The binder covers a surface of the plasmid stabilization protein ParE, from Microbacteriaceae, that runs from an N-terminal strand and helix across the acidic face of a longer helix to a loop and a neighbouring hydrophobic patch.

The target sequence is MYEITPPARADIVGILVASYDKFGWRVRDGYEELIATAIDAIVTDPIQIGVQEHPEFGLGIRAWHLRLSRDSVPADVRRIVTPRHIIFFREARDRVQILRVLHEAMSLPDQRY

The starting binder, an 85-residue helical miniprotein, is NEEEELEDELEELIEQAEEEIGEMSKEDARRFKRKLKILYDRLSEVASSERSKELLRKAAYVQPKLSSLISGSKKEILREIKGLQ

Predicted starting complex, target first:
Amino acid sequence: MYEITPPARADIVGILVASYDKFGWRVRDGYEELIATAIDAIVTDPIQIGVQEHPEFGLGIRAWHLRLSRDSVPADVRRIVTPRHIIFFREARDRVQILRVLHEAMSLPDQRY
Amino acid sequence: NEEEELEDELEELIEQAEEEIGEMSKEDARRFKRKLKILYDRLSEVASSERSKELLRKAAYVQPKLSSLISGSKKEILREIKGLQ
Repeated sequence: MYEITPPARADIVGILVASYDKFGWRVRDGYEELIATAIDAIVTDPIQIGVQEHPEFGLGIRAWHLRLSRDSVPADVRRIVTPRHIIFFREARDRVQILRVLHEAMSLPDQRY
Repeated sequence: NEEEELEDELEELIEQAEEEIGEMSKEDARRFKRKLKILYDRLSEVASSERSKELLRKAAYVQPKLSSLISGSKKEILREIKGLQ
């Protein structure tokens, strides 16, 4: 199945809060839908076209750029025109773990903090 | 040549998928997705032209649309995300 880890939950909340503060509820709802669509895509097929391997970040670490889910969001939801966040995930045991949701500018390994 | 043949096949498949996606059954979407993956992998091995690179990029945008017709978890995931706030 899937799990959104505590760090990924914090990343998502940060995105939603910032989008609401800057652009209002329609854009925040658009991000909710986009992120949900992207996680659903990952859970459906964690090795599909567009998934990138990132072994330099750790064993089994993969990435899914939100832009790949942009056009799969329902037409009646505010479309995020240029998504810039990447979902990092891995498969563990019998589930997909969503590890982080980071802006592409922060793609360097020092996210380990 | 092999690259041009793969380019033509992948392009045709992408066009068919985009044209038919509004009426596809889940089974149709699975068949398109499987064919798309096979052509993607084969073209990736020999890709050298800008046309090949563009077609591979397009395939990465089309496949998630096919996957959305197959998946069943989005409502649950969306509910969880809305509950984070």

Every structure here is computed, and every verdict on binding comes from a prediction about the interface rather than a measurement.

At the start, the binder's fourth helix lays Ile77, Leu78, Ile81 and Leu84 along the target, between the N-terminal segment and the long helix that carries Glu32, Glu33, Ala36 and Asp40. The binder's second and third helices meet the target's Gln48 and Ile49 loop, and the third continues over its Trp64 and Leu68. Each round makes changes to the working design, the best binder so far, and is judged against it.

The first round makes S71G and L84I, and the variant ranks lower. The binder's loop residue Ser71 hydrogen-bonds to the target's Asp40 and rests on Thr44; glycine gives up the bond and only grazes Thr44. On the fourth helix, Ile84 meets the same target residues as leucine: Arg9, Ile12 and Val13. Either the lost bond or isoleucine's branched shape could be responsible.

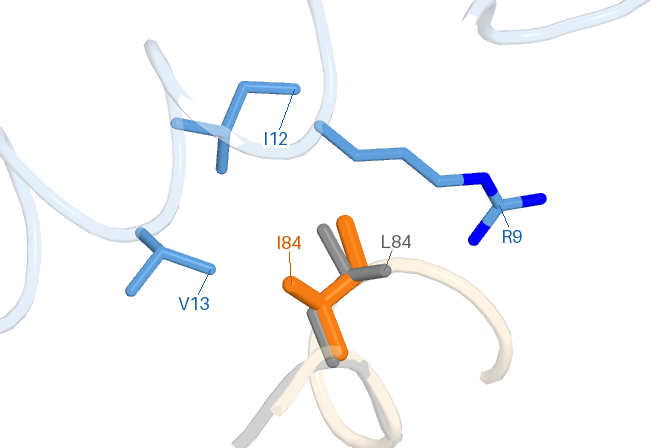
L84I beside the target's Arg9, Ile12 and Val13, with the old side chain gray, the new one orange and target residues blue. Only one of the repeated predictions is pictured each time, with dashes for its possible hydrogen bonds; the discussion ignores those that don't recur across predictions.

With K37N and E76Q, the binder is less likely to bind, by the model. Position 37, on the second helix, goes from brushing the target's Ile47 and Ile49 to brushing Ile49 alone, and position 76, on the fourth, stays at the fringe of the target's Tyr2. Such faint contacts do not explain the result.

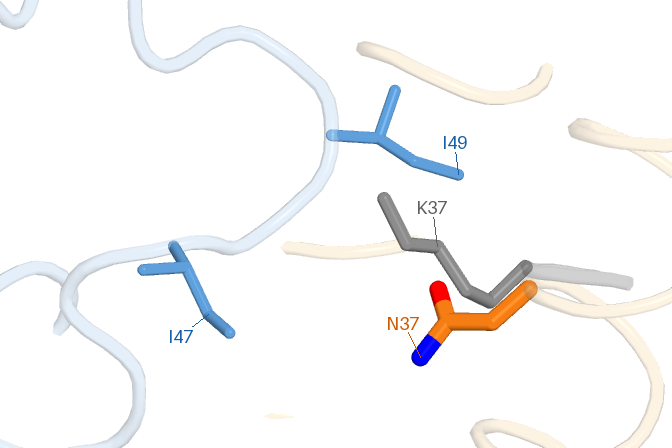
K37N near the target's Ile47 and Ile49.

Pairing P64A with S71G is predicted to strengthen binding. Ala64, in the third helix, keeps proline's contact with the target's Trp64 but lets go of Leu68, and Gly71 again forfeits the hydrogen bond to Asp40. Meanwhile the binder's Ala60 settles against the target's Ile49, and its Ser67 against Ala41. Removing a proline may let the helix seat better. Glycine at 71 is evidently tolerable here, which casts some suspicion on the earlier L84I. Both changes enter the working design.

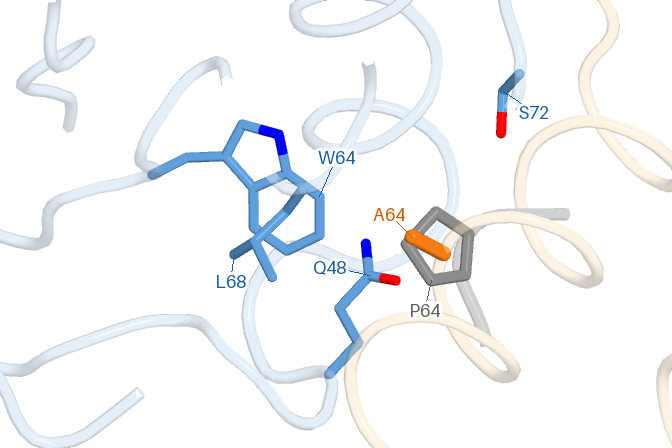
P64A with the target's Gln48, Trp64, Leu68 and Ser72.

K74E with L84R ranks far lower, and the model cannot place the binder reliably. Lys74, early in the fourth helix, had formed a salt bridge with the target's Glu33 and hydrogen bonds to Thr37 and, through the backbone, Asp40. Glutamate would bring negative charge to this acidic patch, while arginine at 84 would put positive charge by the target's Arg9, Ile12 and Val13. Either mismatch could be enough.

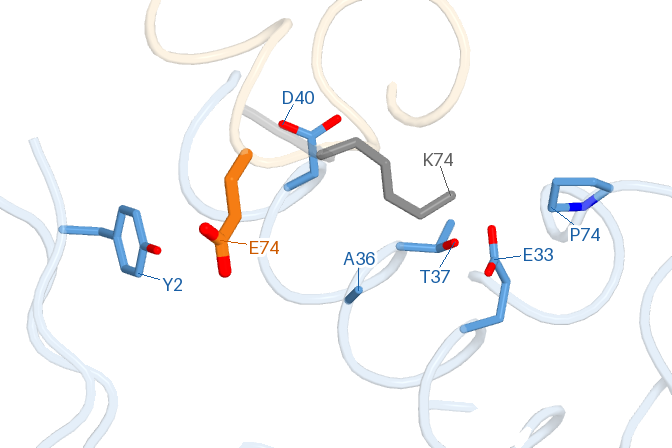
K74E laid onto the earlier pose, near the target's Glu33, Ala36, Thr37 and Asp40.

Next come L36M and G71E, which are predicted to weaken binding greatly. Leu36 had lightly touched the target's Ile49, and Gly71 its Asp40 and Thr44, but neither replacement holds a lasting contact. The binder shifts, pulling its Lys33 off the target's Asp45 and its Tyr40 and Ala60 off Ile49. Repulsion between the new glutamate and the target's Asp40 is a plausible cause.

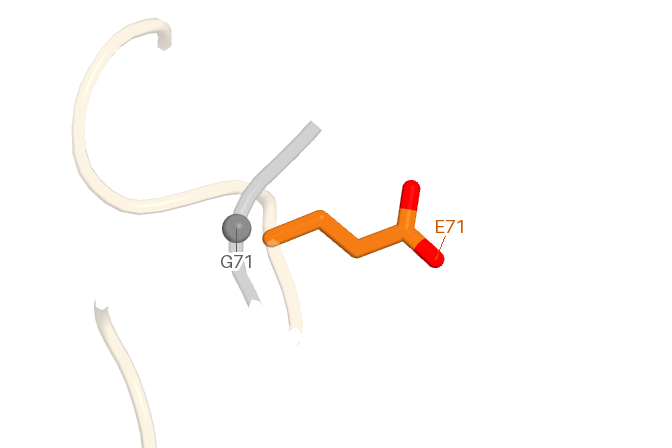
G71E with the old binder laid onto the new pose and no target residue close enough to draw.

A binder carrying K37M and E80R is much less likely to bind, by the model. Met37 adds the target's Gln48 to lysine's contact with Ile49. Arg80, on the fourth helix, still hydrogen-bonds to the target's Tyr2 and lies against Ile4, but glutamate's salt bridge with Arg9 is gone. The binder's Lys33 and Ser67 also lose their contacts with Asp45 and Ala41. The charge reversal near the target's Arg9 looks the likelier culprit.

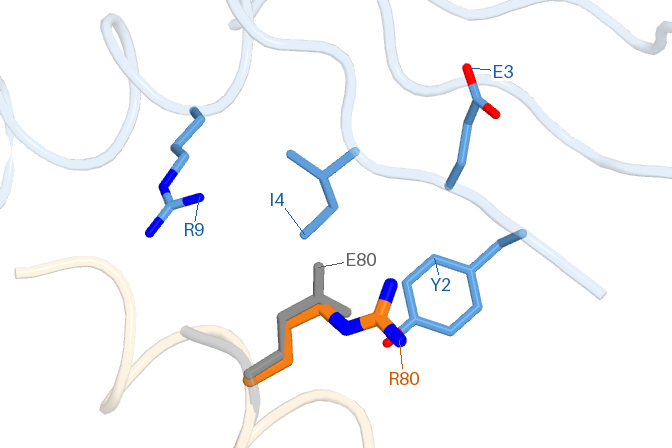
E80R beside the target's Tyr2, Glu3, Ile4 and Arg9.

The combination of A59P and E76S ranks higher. Where Ala59, in the third helix, only skimmed the target's Ile49, the proline ring sits against it. Ser76 remains as marginal to the target's Tyr2 as glutamate was. Extra nonpolar cover on Ile49 is the visible gain, although shedding a negative charge near an acidic target might also help. The working design takes both.

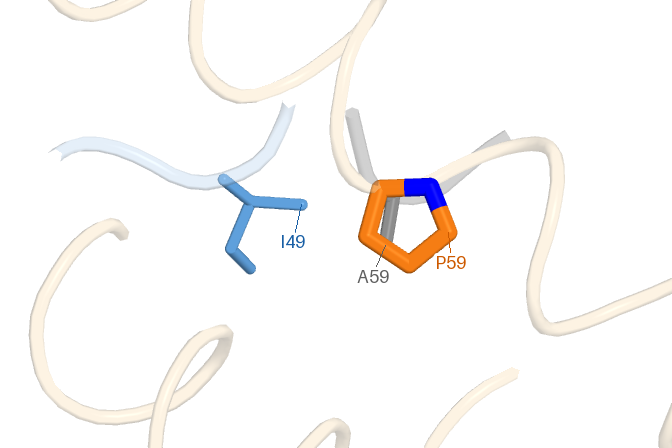
A59P next to the target's Ile49.

K37L and G71D together rank much lower. Leu37 reaches the target's Gln48 as well as Ile49, while Asp71 loses even glycine's slight contact with Asp40 and Thr44. The binder's Leu36 gains Ile49 and its Gln63 bonds to Gln48, but its Pro59 and Ala60 leave Ile49 and its Tyr61 leaves Leu68. As with glutamate, an acid at 71 accompanies a loosened third helix, consistent with repulsion from the target's Asp40.

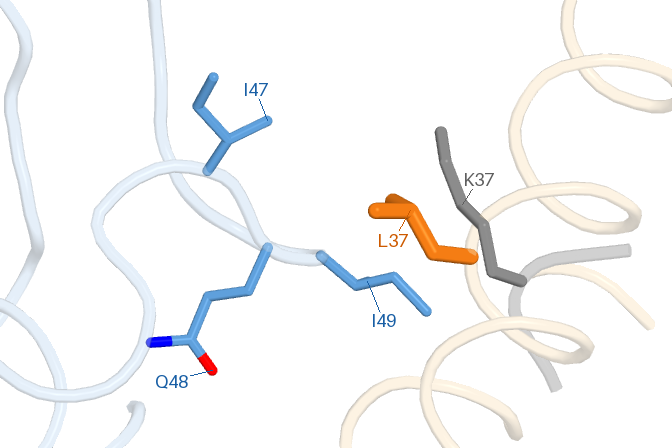
K37L by the target's Ile47, Gln48 and Ile49.

The following round, Q63R with K74L, is predicted to weaken binding sharply, and yields no trustworthy placement. The binder's Gln63 had nestled against the target's Gln48 and Ile49, hydrogen-bonding to the latter's backbone, and arginine may be too long for that spot. Leucine at 74 cannot make lysine's side-chain bonds to the target's Glu33 and Thr37. The two effects cannot be separated here.

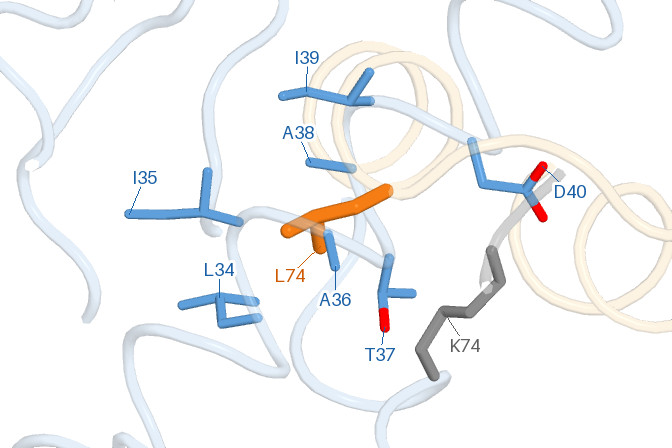
K74L laid onto the earlier pose, along the target's helix around Ala36, Thr37 and Asp40.

Y40L and I77Y leave the binder far less likely to bind, by the model, and its position is again uncertain. The binder's Tyr40 had helped cover the target's Ile49, and its Ile77 had fitted among the target's Tyr2, Ala36, Ile39 and Asp40. A tyrosine ring probably overfills that recess, though leucine at 40 may also cover the loop less well.

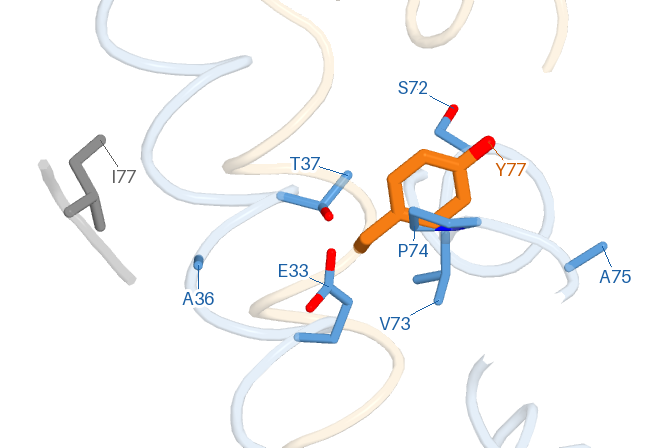
I77Y laid onto the earlier pose, with the target's Glu33, Ala36, Thr37 and Pro74 among the residues drawn.

When K74L is combined with L78Q, the variant ranks far lower. Leu74 retains the target's Ala36 and Asp40, including the backbone hydrogen bond, but loses Glu33 and Thr37. Gln78 hydrogen-bonds to the target's Glu33, whereas leucine had spread across Glu32, Glu33 and Ala36. That bond seems poor compensation for the lost packing and salt bridge. Since this variant still docks, Q63R probably contributed to the earlier failure to find a pose.

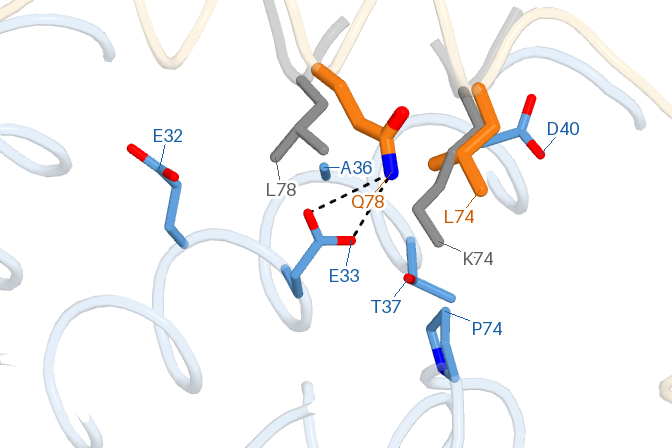
K74L and L78Q opposite the target's Glu32, Glu33, Ala36, Thr37 and Asp40.

A large weakening of binding is predicted for K37D with S73K. Asp37 abandons lysine's contact with the target's Ile49 and puts a like charge close to Asp45. Lys73 preserves serine's backbone hydrogen bond to the target's Asp40, but the binder's Lys74 loses its own. The binder's Pro59 also slips off Ile49, and its Gln63 no longer bonds to that residue's backbone. Repulsion at the target's Asp45 is the simplest reading.

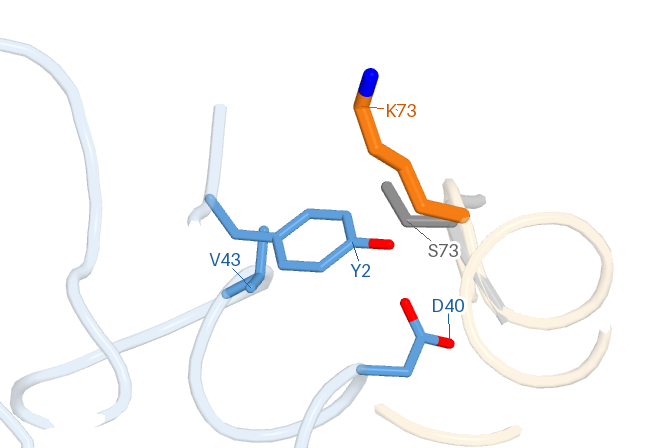
S73K near the target's Tyr2, Asp40 and Val43.

With Q63S and S67T, both on the third helix, the binder is more likely to bind, by the model. Ser63 trades glutamine's packing and its bond to the backbone of the target's Ile49 for a hydrogen bond to Gln48. Thr67 keeps serine's bond to Gln48 and contact with Thr44, and now also presses against the target's Ala41 and Gln48. The binder's Leu36 gains Ile49, though its Gln85 loses a bond to Glu32. Small hydroxyl side chains appear to suit this loop, with threonine's methyl group filling spare room. Both are carried forward.

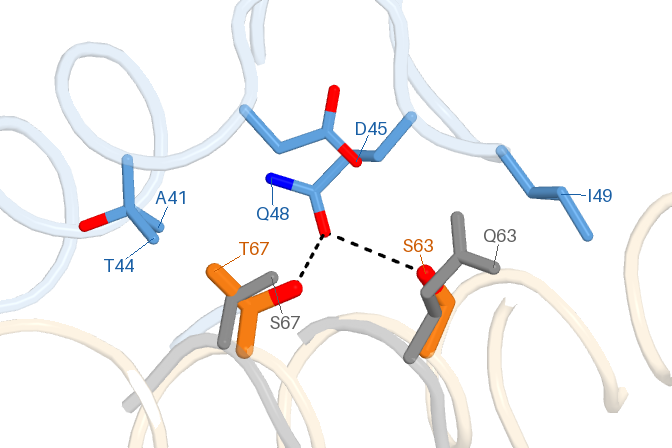
S67T and Q63S around the target's Ala41, Thr44, Asp45, Gln48 and Ile49.

A64I plus S68F ranks much lower. Ile64 adds the target's Leu68 to its contact with Trp64, and Phe68 leans on the target's Ser72, which serine hardly reached. Despite these and a few other gains, the binder's Lys37, Pro59 and Ala60 all come off Ile49. The added bulk may prop the third helix away from the target's loop.

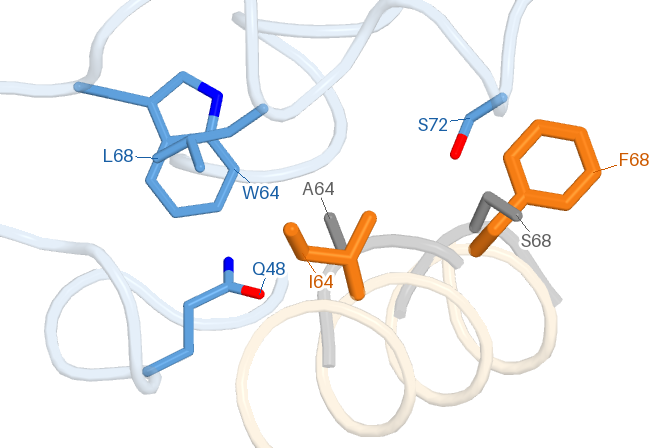
A64I and S68F with the target's Gln48, Trp64, Leu68 and Ser72.

K74I with K82Q ranks about level, and the working design stays as it is. Ile74 lies against the target's Thr37 and Asp40 without lysine's salt bridge or hydrogen bonds, and Gln82 turns a salt bridge with the target's Glu32 into a hydrogen bond. Neither positive charge seems indispensable, then. Lost charge alone is unlikely to explain the K74L results, which may owe more to leucine's shape or the accompanying changes.

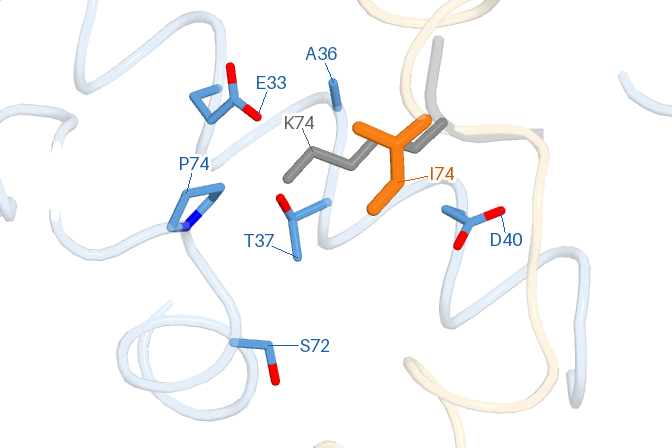
K74I near the target's Glu33, Ala36, Thr37 and Asp40.

Predicted binding is essentially unchanged by A60P and L78I, and neither is kept. Pro60 extends alanine's contact with the target's Ile49 to Gly50 and Leu68. Ile78 holds only the target's Ala36, giving up Glu32 and Glu33, and the binder's Lys74 stops resting on Glu33. A gain on one helix may offset a loss on the other, or both may matter little.

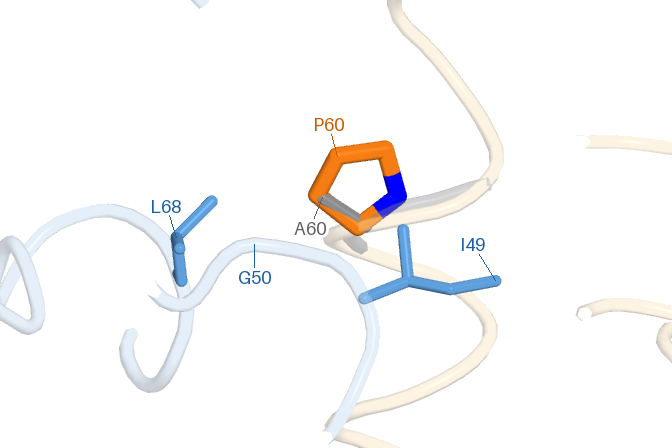
A60P against the target's Ile49, Gly50 and Leu68.

The pair I77G and I81W makes the binder far less likely to bind, by the model. Gly77 vacates isoleucine's recess, leaving a backbone hydrogen bond to the target's Tyr2. Trp81 keeps the target's Glu32 and Ile35, drops Ala36, and reaches Ile4, Ile12 and Leu16. Further back along the helix, the binder's Ser73 loses its bond to Asp40 and its Lys74 loses Glu33. Tryptophan's wider reach apparently cannot make up for the cavity, and glycine may also destabilize the helix.

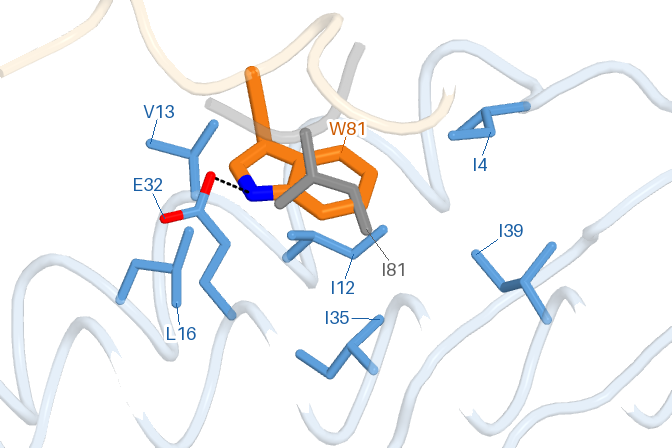
I81W among the target's Ile4, Ile12, Leu16, Glu32 and Ile35.

For S63A with K74E, the prediction is much weaker binding, with no dependable docking arrangement. Alanine lacks the hydroxyl that bonded to the target's Gln48, and glutamate would again face the target's Glu33 and Asp40. Both variants carrying Glu74 lose a clear pose, whereas Ile74 was tolerated, so repulsion seems more damaging than simply removing lysine.

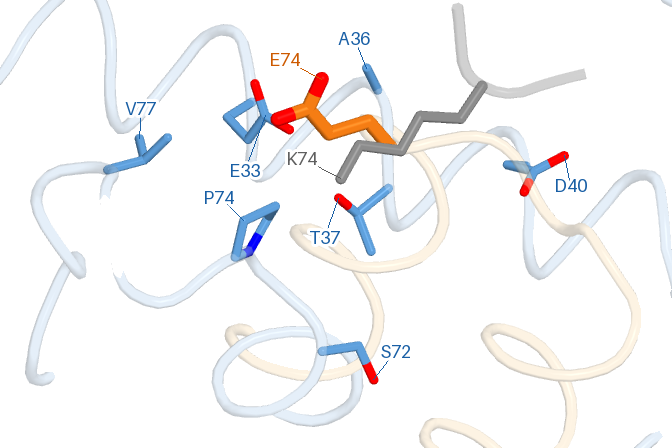
K74E laid onto the earlier pose, beside the target's Glu33, Ala36, Thr37 and Asp40.

K33Y and T67I produce a variant that ranks far lower. Tyr33, on the second helix, replaces lysine's salt bridge to the target's Asp45 with a hydrogen bond. Ile67 touches the target's Ala41, Thr44 and Gln48 as threonine did, but cannot hydrogen-bond to Gln48. The binder's Ser63 loses its bond to Gln48 too, while gaining contact with Ile49. The loop's polar partners seem to matter, though the blame cannot be divided between the changes.

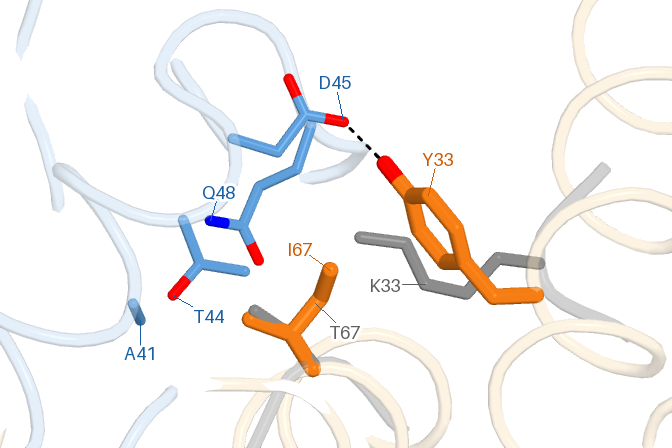
T67I and K33Y with the target's Ala41, Thr44, Asp45 and Gln48.

The best design overall combines A59P, Q63S, P64A, S67T, S71G and E76S. It ranks far higher than the starting binder, and its interface is predicted with confidence.

Its sequence is NEEEELEDELEELIEQAEEEIGEMSKEDARRFKRKLKILYDRLSEVASSERSKELLRKPAYVSAKLTSLIGGSKKSILREIKGLQ

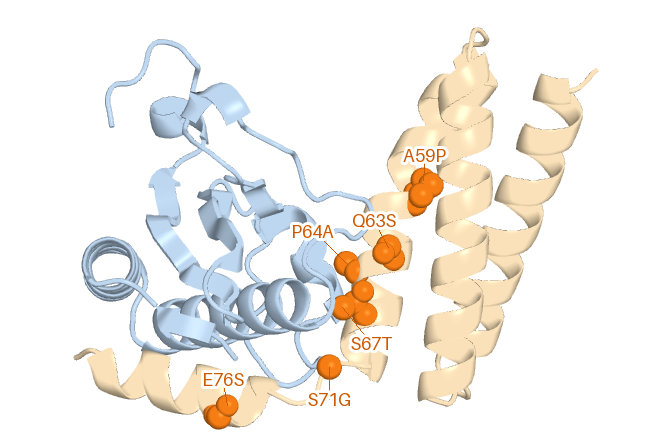
The whole final complex, with the target pale blue, the binder pale orange and side chains that differ from the start as orange spheres.

Because the changes came in pairs, preferences at single positions remain inferences. Along the binder's fourth helix, the predictions favor medium-sized aliphatic side chains: Ile77 in the recess by the target's Tyr2, Ala36 and Ile39, Ile81 against Ile35 and Ala36, Leu84 against Ile12 and Val13, and leucine or isoleucine at 78. Glutamate suits binder position 80, next to the target's Tyr2 and within reach of Arg9. Lysines at 74 and 82 complement the target's Glu33 and Glu32, though isoleucine and glutamine together do about as well.

At the target's loop, the predictions favor surrounding Ile49 with the binder's Leu36, Lys37, Tyr40, Pro59 and Ala60. They also favor small hydroxyl side chains at 63 and 67 to hydrogen-bond with the target's Gln48, a lysine at 33 for Asp45, and a compact alanine at 64 against Trp64.

The things to avoid are acids at binder positions 37, 71 and 74, near the target's Asp45, Asp40 and Glu33; arginine at 80 or 84, near its Arg9; an emptied or overfilled site at 77; and bulk at 63, 64 and 68. Extra contacts at one spot tend to fare poorly in these predictions when they come at the cost of the binder's hold on Ile49.